The target was an ABM domain-containing protein from Cutaneotrichosporon.

Target sequence: MSFYVIASMRAVSAQAADELAVLFTACREHAEKHEPGTLQYQPVRDMQDPLKFKVFEQYAGPEAVAAHTKTDVYRALGRAGKTLFEGGSKGITIERFQAVDAKGKL

Starting nanobody, numbered sequentially along the chain: QVQLQESGGGLVQAGGSLRLSCAASGYTDSIRTMGWYRQAPGKEREFVAAINRDGSTLYADSVKGRFTISRDNAKNTVYLQMNSLKPEDTAVYYCAAREGINRGLSYWGQGTQVTVSS

Computed backbone of the complex, before any changes:
Amino acid sequence: MSFYVIASMRAVSAQAADELAVLFTACREHAEKHEPGTLQYQPVRDMQDPLKFKVFEQYAGPEAVAAHTKTDVYRALGRAGKTLFEGGSKGITIERFQAVDAKGKL
Amino acid sequence: QVQLQESGGGLVQAGGSLRLSCAASGYTDSIRTMGWYRQAPGKEREFVAAINRDGSTLYADSVKGRFTISRDNAKNTVYLQMNSLKPEDTAVYYCAAREGINRGLSYWGQGTQVTVSS
């Protein structure tokens, strides 16, 4: 079954947040056009702290995640995050989820 | 809206082949992705294969090299060629279609039974 990812990070500045928004948008556009296994990709900002981002993601399976992470746009985001995220590469939190199972109810 | 109709399921001996088809009808201009999922009794539905409008594909590791997905955009039809079938491939196979990332509805066919006997 599909699974969900929430990525969380905070930009080091307002300028970094603007740069990250462009990079997140590029990832979303690539997923839309070229990634059949990426089902959702929604970057968001916190309504009270505009430097805080989350990305809500859904994938068809682990193969879809692997395909997503090999893309040029994903790798560009990773490189930029080294300077744009608070804490660099260590400042990102990645949480993985599966759908809540109501004992075979679909 | 969009309706999906699968065909091509059946009973086959291990090592055999089947070809599944799924035709989409209705308002199909918005369909970005078509693909196949499967569900064996007592198990969760799992991803099998998908293809985007641009021809990009993705396969589950368990079927890679044995199954081939293809798409005829003019007919709004997706095909799953299943070769070297194993008893573990026994499941109901569902066609799925999605309009777009984050905004698209998922459409599902009724499913077609594939049974692989040893």

All structures and binding changes were predicted by computer, not measured in the laboratory.

## Candidate 1

The binder received serine in place of Thr33 (CDR1), and leucine and tryptophan in place of Arg98 and Arg103 (CDR3). The old residues had, respectively, touched target Pro36, touched target Leu39 and formed a salt bridge with target Glu32. The resulting binder was predicted to grip the target more firmly and became the template for further replacements.

Leu98 kept the Leu39 contact, Trp103 only grazed target Gln40, and binder Ala50 and Ile101 reached target Pro36 and Arg28, respectively. Better nonpolar packing may have outweighed the lost salt bridge, though no replacement was isolated.

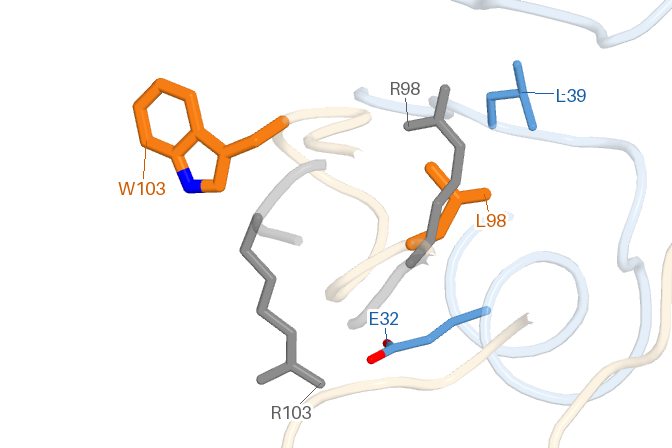
Leucine and tryptophan (orange) in place of Arg98 and Arg103 (gray), with target Glu32 and Leu39 (blue). Dashes in these pictures mark polar contacts in a single prediction; the text goes by what most predictions agree on, which may be fewer bonds.

## Candidate 2

Glutamine stood in place of Asn52, and tyrosines in place of Asp54 and Asn102. In CDR2, Asn52 had hydrogen-bonded to the target backbone at Glu32 and Lys33, and Asp54 to target His34; Asn102 had bonded to target Arg28. The predicted effect on binding was highly unfavorable. No reliable pose emerged, perhaps because the larger side chains crowded the interface.

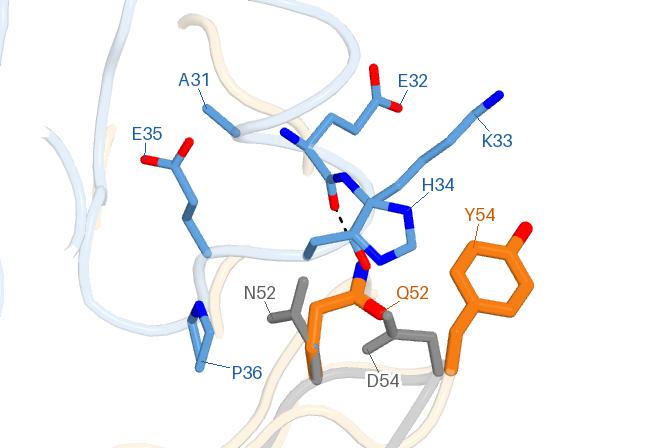
Glutamine and tyrosine in place of Asn52 and Asp54, with target Ala31 to Pro36.

## Candidate 3

CDR2 took methionine in place of Ser56, which had hydrogen-bonded to the backbone of target His34, and glutamine in place of Leu58, which had rested on target Glu63 and Ala64. Per the model, the pair probably lowered affinity sharply. The binder could not be placed confidently; polar glutamine may have suited that helical surface less well than leucine.

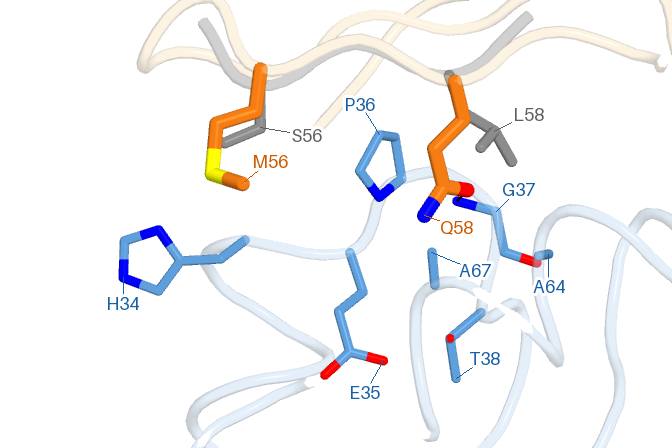
Methionine and glutamine in place of Ser56 and Leu58, with target His34 and Ala64.

## Candidate 4

This candidate carried lysine in place of Ser56, tryptophan in place of Tyr59 and glycine in place of Asn102. Ser56 and Asn102 had bonded to target His34 and Arg28, while Tyr59 had skimmed target Glu63. The binder was predicted to grip less firmly than the template.

Lys56 still touched His34, but both hydrogen bonds disappeared, as did the contact of binder Ala50 with target Pro36. Any of these losses could have contributed.

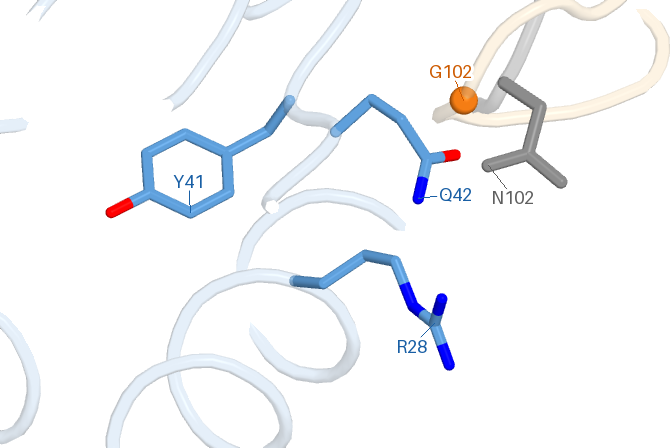
Glycine in place of Asn102, with target Arg28, Tyr41 and Gln42.

## Candidate 5

The replacements were glycine in place of Arg32, arginine in place of Ile51 and isoleucine in place of Leu98. Arg32, in CDR1, had hydrogen-bonded to the target backbone at Ala31 and Thr38; Ile51 had brushed target Pro36, and Leu98 had met target Leu39. The computed effect was strongly unfavorable for binding. No dependable complex formed, possibly because glycine had no side chain to make those bonds.

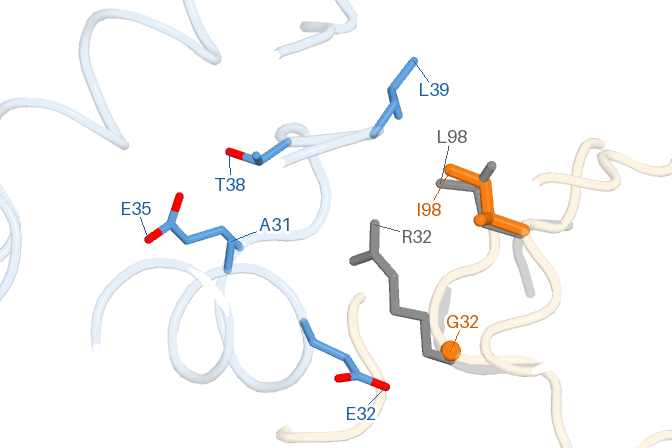
Glycine and isoleucine in place of Arg32 and Leu98, overlaid on the template's pose, with target Ala31, Thr38 and Leu39.

## Candidate 6

CDR3 received histidine in place of Ile101, which had nestled among target Arg28, Ala31, Glu32, Thr38, Gln40 and Tyr41 and paired with the Tyr41 backbone. Per the model, this probably left affinity about the same, and the template was kept.

His101 retained only a light touch on target Glu32, while binder Arg32 gained a bond to the backbone of target Leu39. The contacts did not readily explain why losing so much packing cost so little.

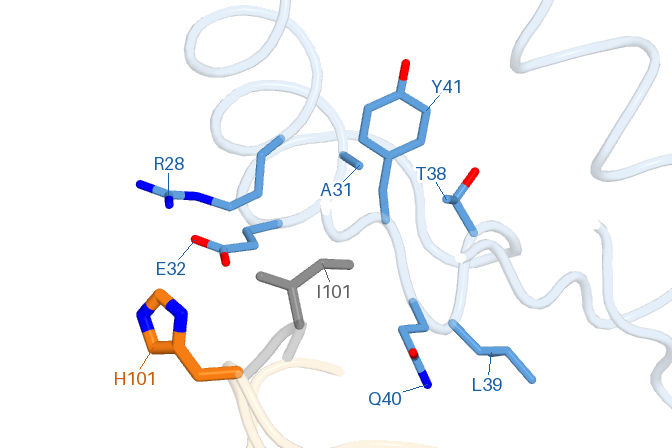
Histidine in place of Ile101, with target Arg28, Glu32 and Tyr41.

## Candidate 7

Leucine stood in place of Arg32, the partner of the target backbone at Ala31 and Thr38, and arginine in place of Thr57, which had grazed target Pro36. This yielded a binder expected to grip far less firmly than the template. Its pose was uncertain, plausibly because the leucine side chain could not donate hydrogen bonds, although Arg57 may also have interfered.

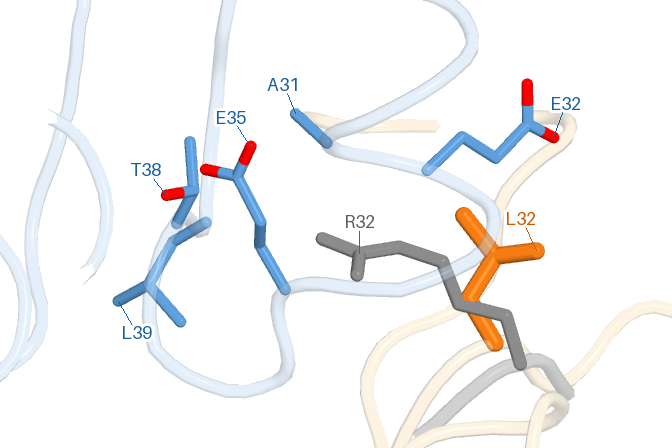
Leucine in place of Arg32, overlaid on the template's pose, with target Ala31, Glu32 and Thr38.

## Candidate 8

CDR3 took glycine in place of Asn102, which had bonded to target Arg28, and alanine in place of Gly104, which had scarcely reached target Gln40. The predicted effect was favorable for binding, and this candidate became the template.

The Ala104 backbone hydrogen-bonded to Gln40, binder Trp103 settled against target Gln42, and binder Arg32 bonded to the backbone of target Leu39. Shifting the flexible glycine may have let the loop fit the target strand better. Gly102 had also appeared in candidate 4, so it did not guarantee a gain.

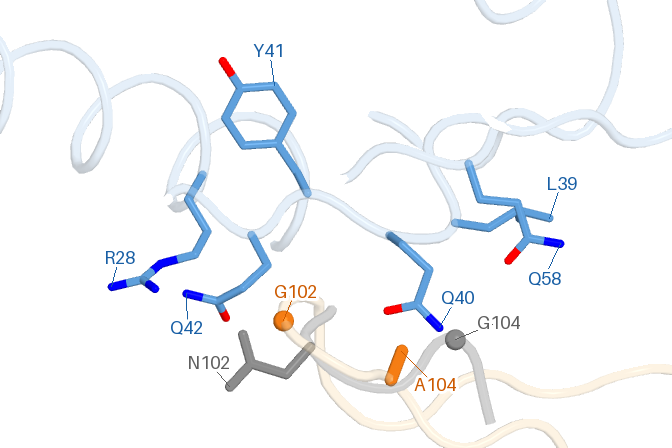
Glycine and alanine in place of Asn102 and Gly104, with target Arg28, Gln40 and Gln42.

## Candidate 9

CDR2 carried leucine in place of Ala50, lysine in place of Ile51 and tryptophan in place of Asp54. The first two had lain by target Pro36, and Asp54 had bonded to target His34. Per the model, the set probably reduced affinity greatly.

Trp54 lay against target Glu32 and Lys33 instead, and binder Asn52 and Ala104 lost bonds to target Glu32 and Gln40. Added bulk may have displaced the binder enough to disturb CDR3 as well.

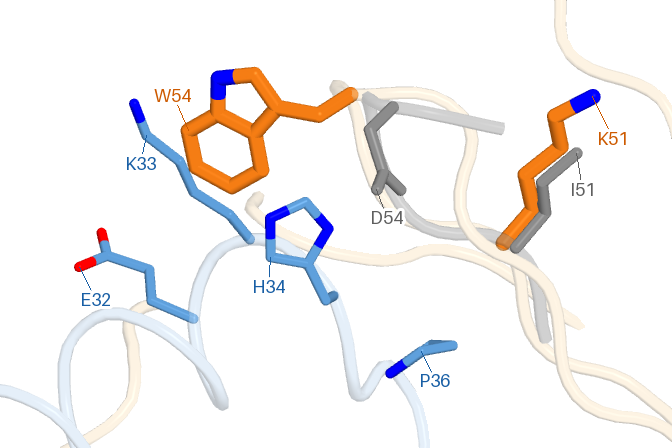
Lysine and tryptophan in place of Ile51 and Asp54, with target Glu32, Lys33, His34 and Pro36.

## Candidate 10

Asparagine returned in place of Gly102, and arginine in place of Trp103. Gly102 had skimmed the target strand, while Trp103 had contacted target Gln42 and Phe56 and bonded through its backbone to target Gln40. The modelled binder gripped less firmly than the template.

Asn102 bonded to Gln42, but Arg103 made only glancing contacts and binder Ala104 lost its Gln40 bond. The broad tryptophan ring had probably helped seat the loop.

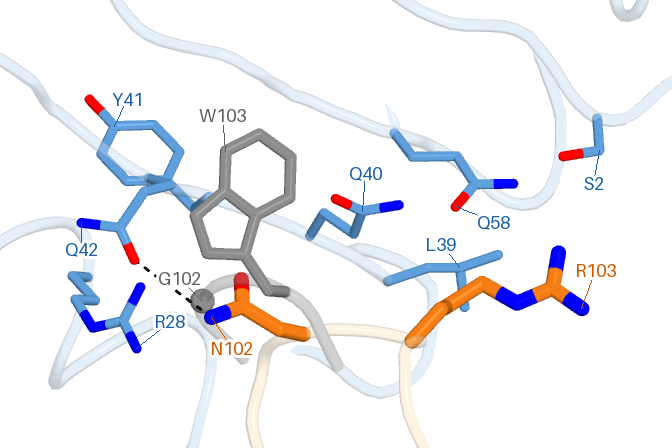
Asparagine and arginine in place of Gly102 and Trp103, with target Leu39, Gln40 and Gln42.

## Candidate 11

The binder received arginine in place of Leu58, leucine in place of Ile101 and methionine in place of Gly102. Leu58 had covered target Glu63 and Ala64, and the other two had adjoined target Gln40 and Tyr41. The predicted effect on binding was very unfavorable. No convincing pose was found. Since position 101 had tolerated histidine, the charge at 58 or the bulk at 102 seemed likelier causes.

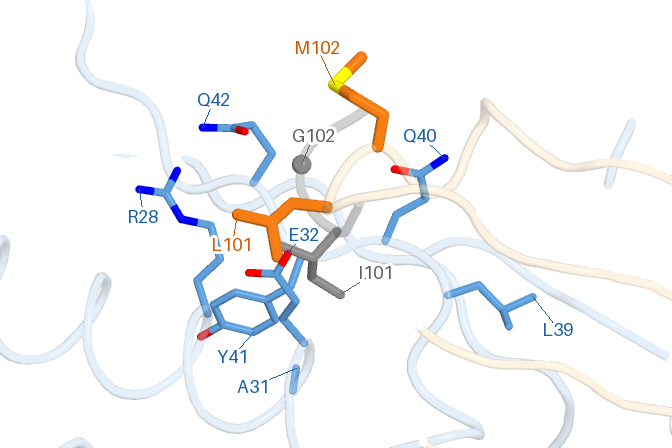
Leucine and methionine in place of Ile101 and Gly102, overlaid on the template's pose, with target Arg28, Gln40 and Tyr41.

## Candidate 12

Aspartate stood in place of Gly102, which had brushed target Gln40 to Gln42, and arginine in place of Trp103, which had leaned on target Gln42 and Phe56. Per the model, the pair probably lowered affinity.

Both new residues touched the target only lightly, and binder Ala104 again lost its bond to Gln40. The resemblance to candidate 10 pointed toward the shared replacement of tryptophan, although both candidates also gave up Gly102.

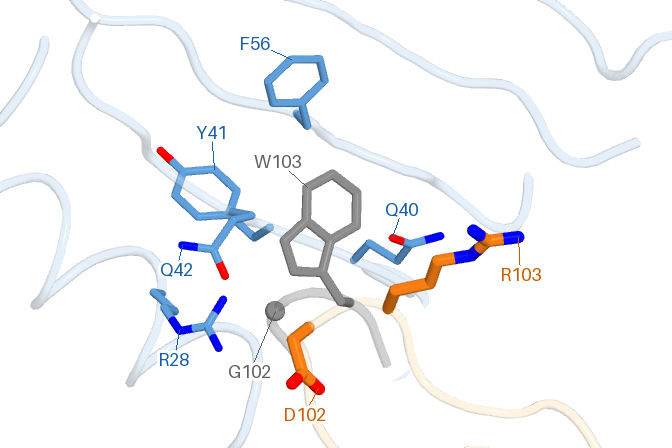
Aspartate and arginine in place of Gly102 and Trp103, with target Gln40, Gln42 and Phe56.

## Candidate 13

This candidate had asparagine in place of Ser56, which had rested against target His34, and methionine in place of Gly100, which had grazed target Glu32. It was predicted to grip much less firmly than the template.

Asn56 bonded to the His34 backbone, but Met100 found no stable partner, and binder Asp54 and Ile101 lost packing against target His34 and Arg28. The larger side chains may have unsettled their neighbors.

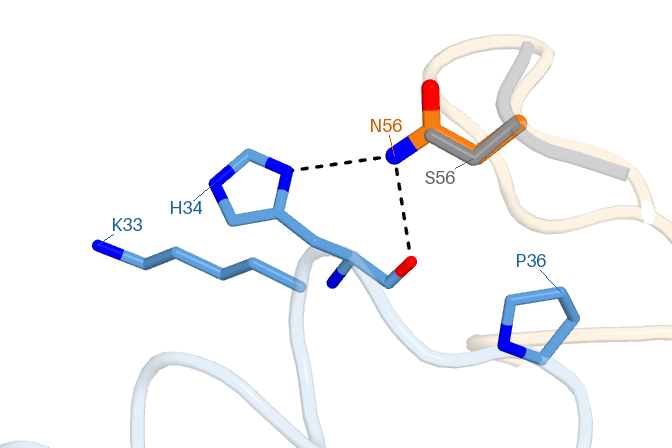
Asparagine in place of Ser56, with target Lys33, His34 and Pro36.

## Candidate 14

The sole replacement was serine in place of Arg32, which had lain along target Glu32 and bonded to the target backbone at Thr38 and Leu39. The computed effect was highly unfavorable for binding. No trustworthy pose remained, suggesting that serine, though polar, was too short to reach those backbone carbonyls.

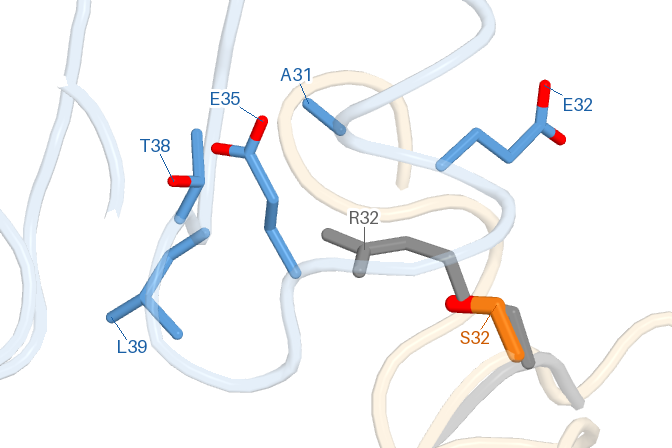
Serine in place of Arg32, overlaid on the template's pose, with target Glu32, Thr38 and Leu39.

## Candidate 15

The binder took phenylalanine in place of Asn52 and isoleucine in place of Gly102. Asn52 had touched target Pro36 and bonded to the target backbone at Glu32 and Lys33; Gly102 had skimmed the target strand. Per the model, affinity probably fell steeply. The binder had no well-defined placement, perhaps because one or both sites lacked room for a large hydrophobic group.

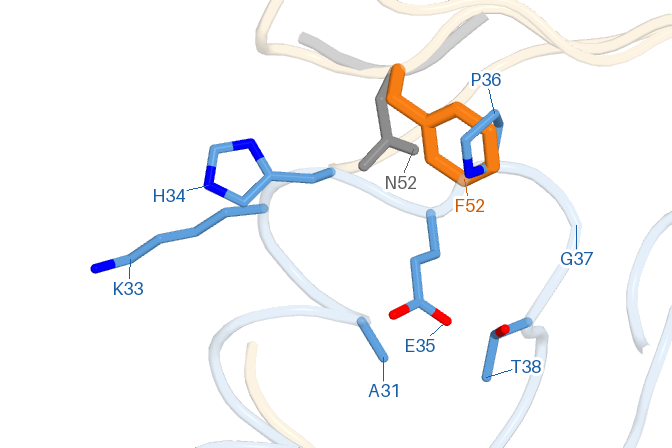
Phenylalanine in place of Asn52, overlaid on the template's pose, with target Lys33 and Pro36.

## Candidate 16

Methionine was put in place of Arg32, the hydrogen-bond donor to target Thr38 and Leu39. This yielded a binder predicted to grip far less firmly than the template. Its position on the target was unresolved. A long, flexible side chain was apparently not enough without arginine's charged, hydrogen-bonding guanidinium group.

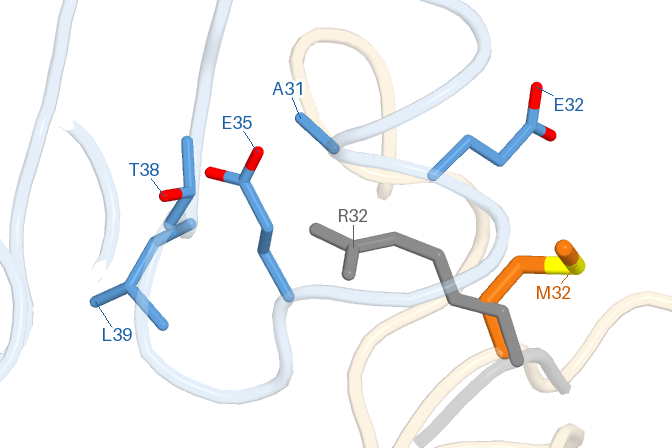
Methionine in place of Arg32, overlaid on the template's pose, with target Glu32, Thr38 and Leu39.

## Candidate 17

CDR2 received alanine in place of Asn52, which had contacted target Pro36 and bonded to the backbone of target Glu32 and Lys33. The predicted effect was favorable for binding, and the candidate became the template.

Ala52 gave up the hydrogen bonds but stayed against Pro36, where binder Ser33 now joined it. A small nonpolar side chain probably let the proline ring sit more snugly, while the asparagine's bonds may have done little more than replace bonds to water.

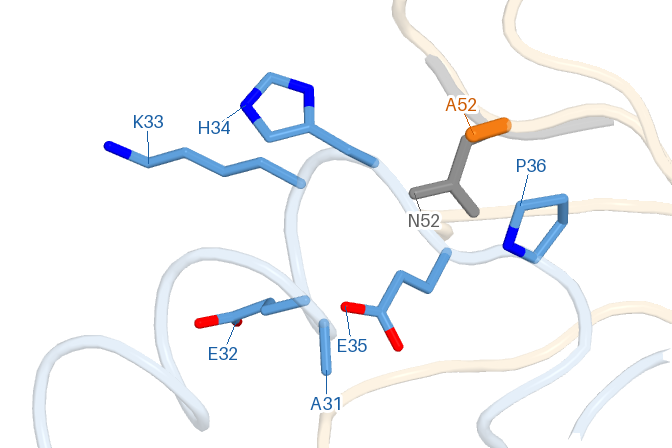
Alanine in place of Asn52, with target Glu32, Lys33 and Pro36.

## Candidate 18

Phenylalanine stood in place of Ser56, which had lightly touched target His34 and Pro36, and isoleucine in place of Ser106, a CDR3 residue without a consistent contact. Per the model, the pair probably lowered affinity severely.

Phe56 lay against His34 and Ile106 brushed target Leu39, but binder Ala104 lost its bond to target Gln40. The new contacts may have come at the expense of the CDR3 fit.

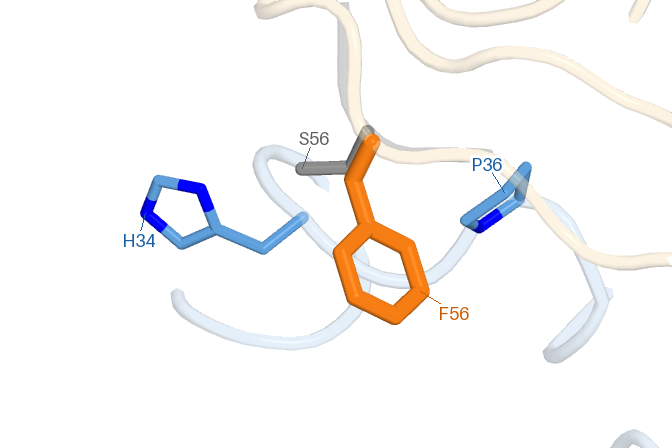
Phenylalanine in place of Ser56, with target His34 and Pro36.

## Candidate 19

The replacements were tryptophan in place of Ala50, which had abutted target Pro36, and histidine in place of Leu58, which had rested on target Glu63 and Ala64. The binder was expected to grip far less firmly than the template. No reliable complex was obtained; crowding at the proline or poorer packing on the helix could have been responsible.

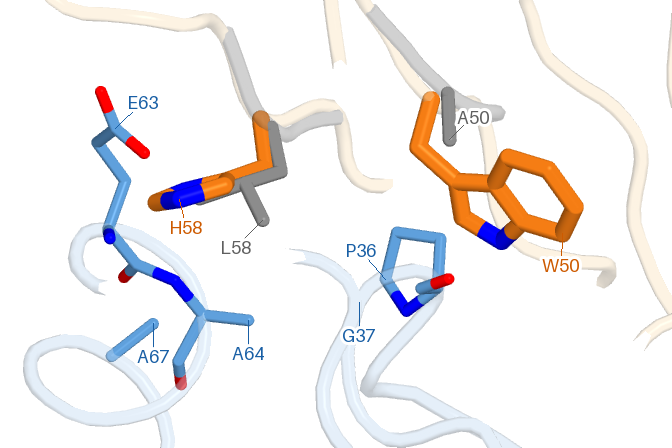
Tryptophan and histidine in place of Ala50 and Leu58, overlaid on the template's pose, with target Pro36, Glu63 and Ala64.

## Final design and preferences of the target

Candidate 17 was the best design, carrying Ser33, Ala52, Leu98, Gly102, Trp103 and Ala104. It was predicted to bind far better than the starting nanobody, with moderate confidence in the modelled interface.

Final sequence: QVQLQESGGGLVQAGGSLRLSCAASGYTDSIRSMGWYRQAPGKEREFVAAIARDGSTLYADSVKGRFTISRDNAKNTVYLQMNSLKPEDTAVYYCAALEGIGWALSYWGQGTQVTVSS

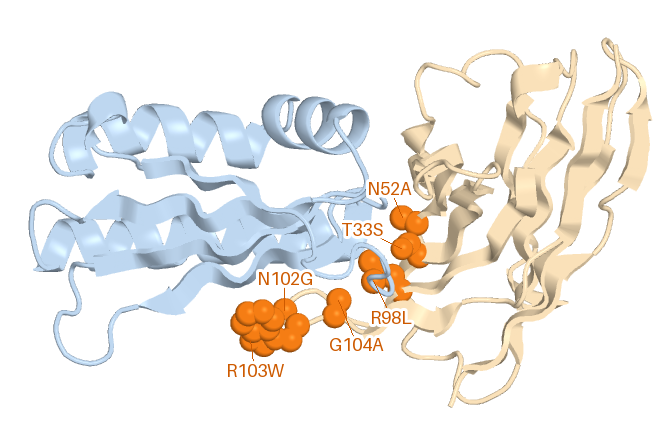
The final complex, with the target pale blue, the binder pale orange and side chains differing from the start as orange spheres.

The predictions most clearly favored arginine at binder position 32, bonding to the target backbone at Ala31, Thr38 and Leu39; neither serine nor methionine could substitute. Around target Pro36 they favored small side chains, namely Ser33, Ala50 and Ala52, although only Ala52 was tested alone. Along the target strand, they favored nonpolar Leu98 against target Leu39 and a Gly102–Trp103–Ala104 segment offering backbone bonds to target Gln40 and an aromatic ring to target Phe56.

Binder Asp54, bonded to target His34, and Leu58, on the target helix at Glu63 and Ala64, appeared worth keeping, though neither was replaced in isolation. Binder Ile101 tolerated histidine despite its extensive packing. The predictions disfavored combinations that enlarged binder positions 50, 52, 54 or 56, made position 58 polar, or removed Gly102 and Trp103 together.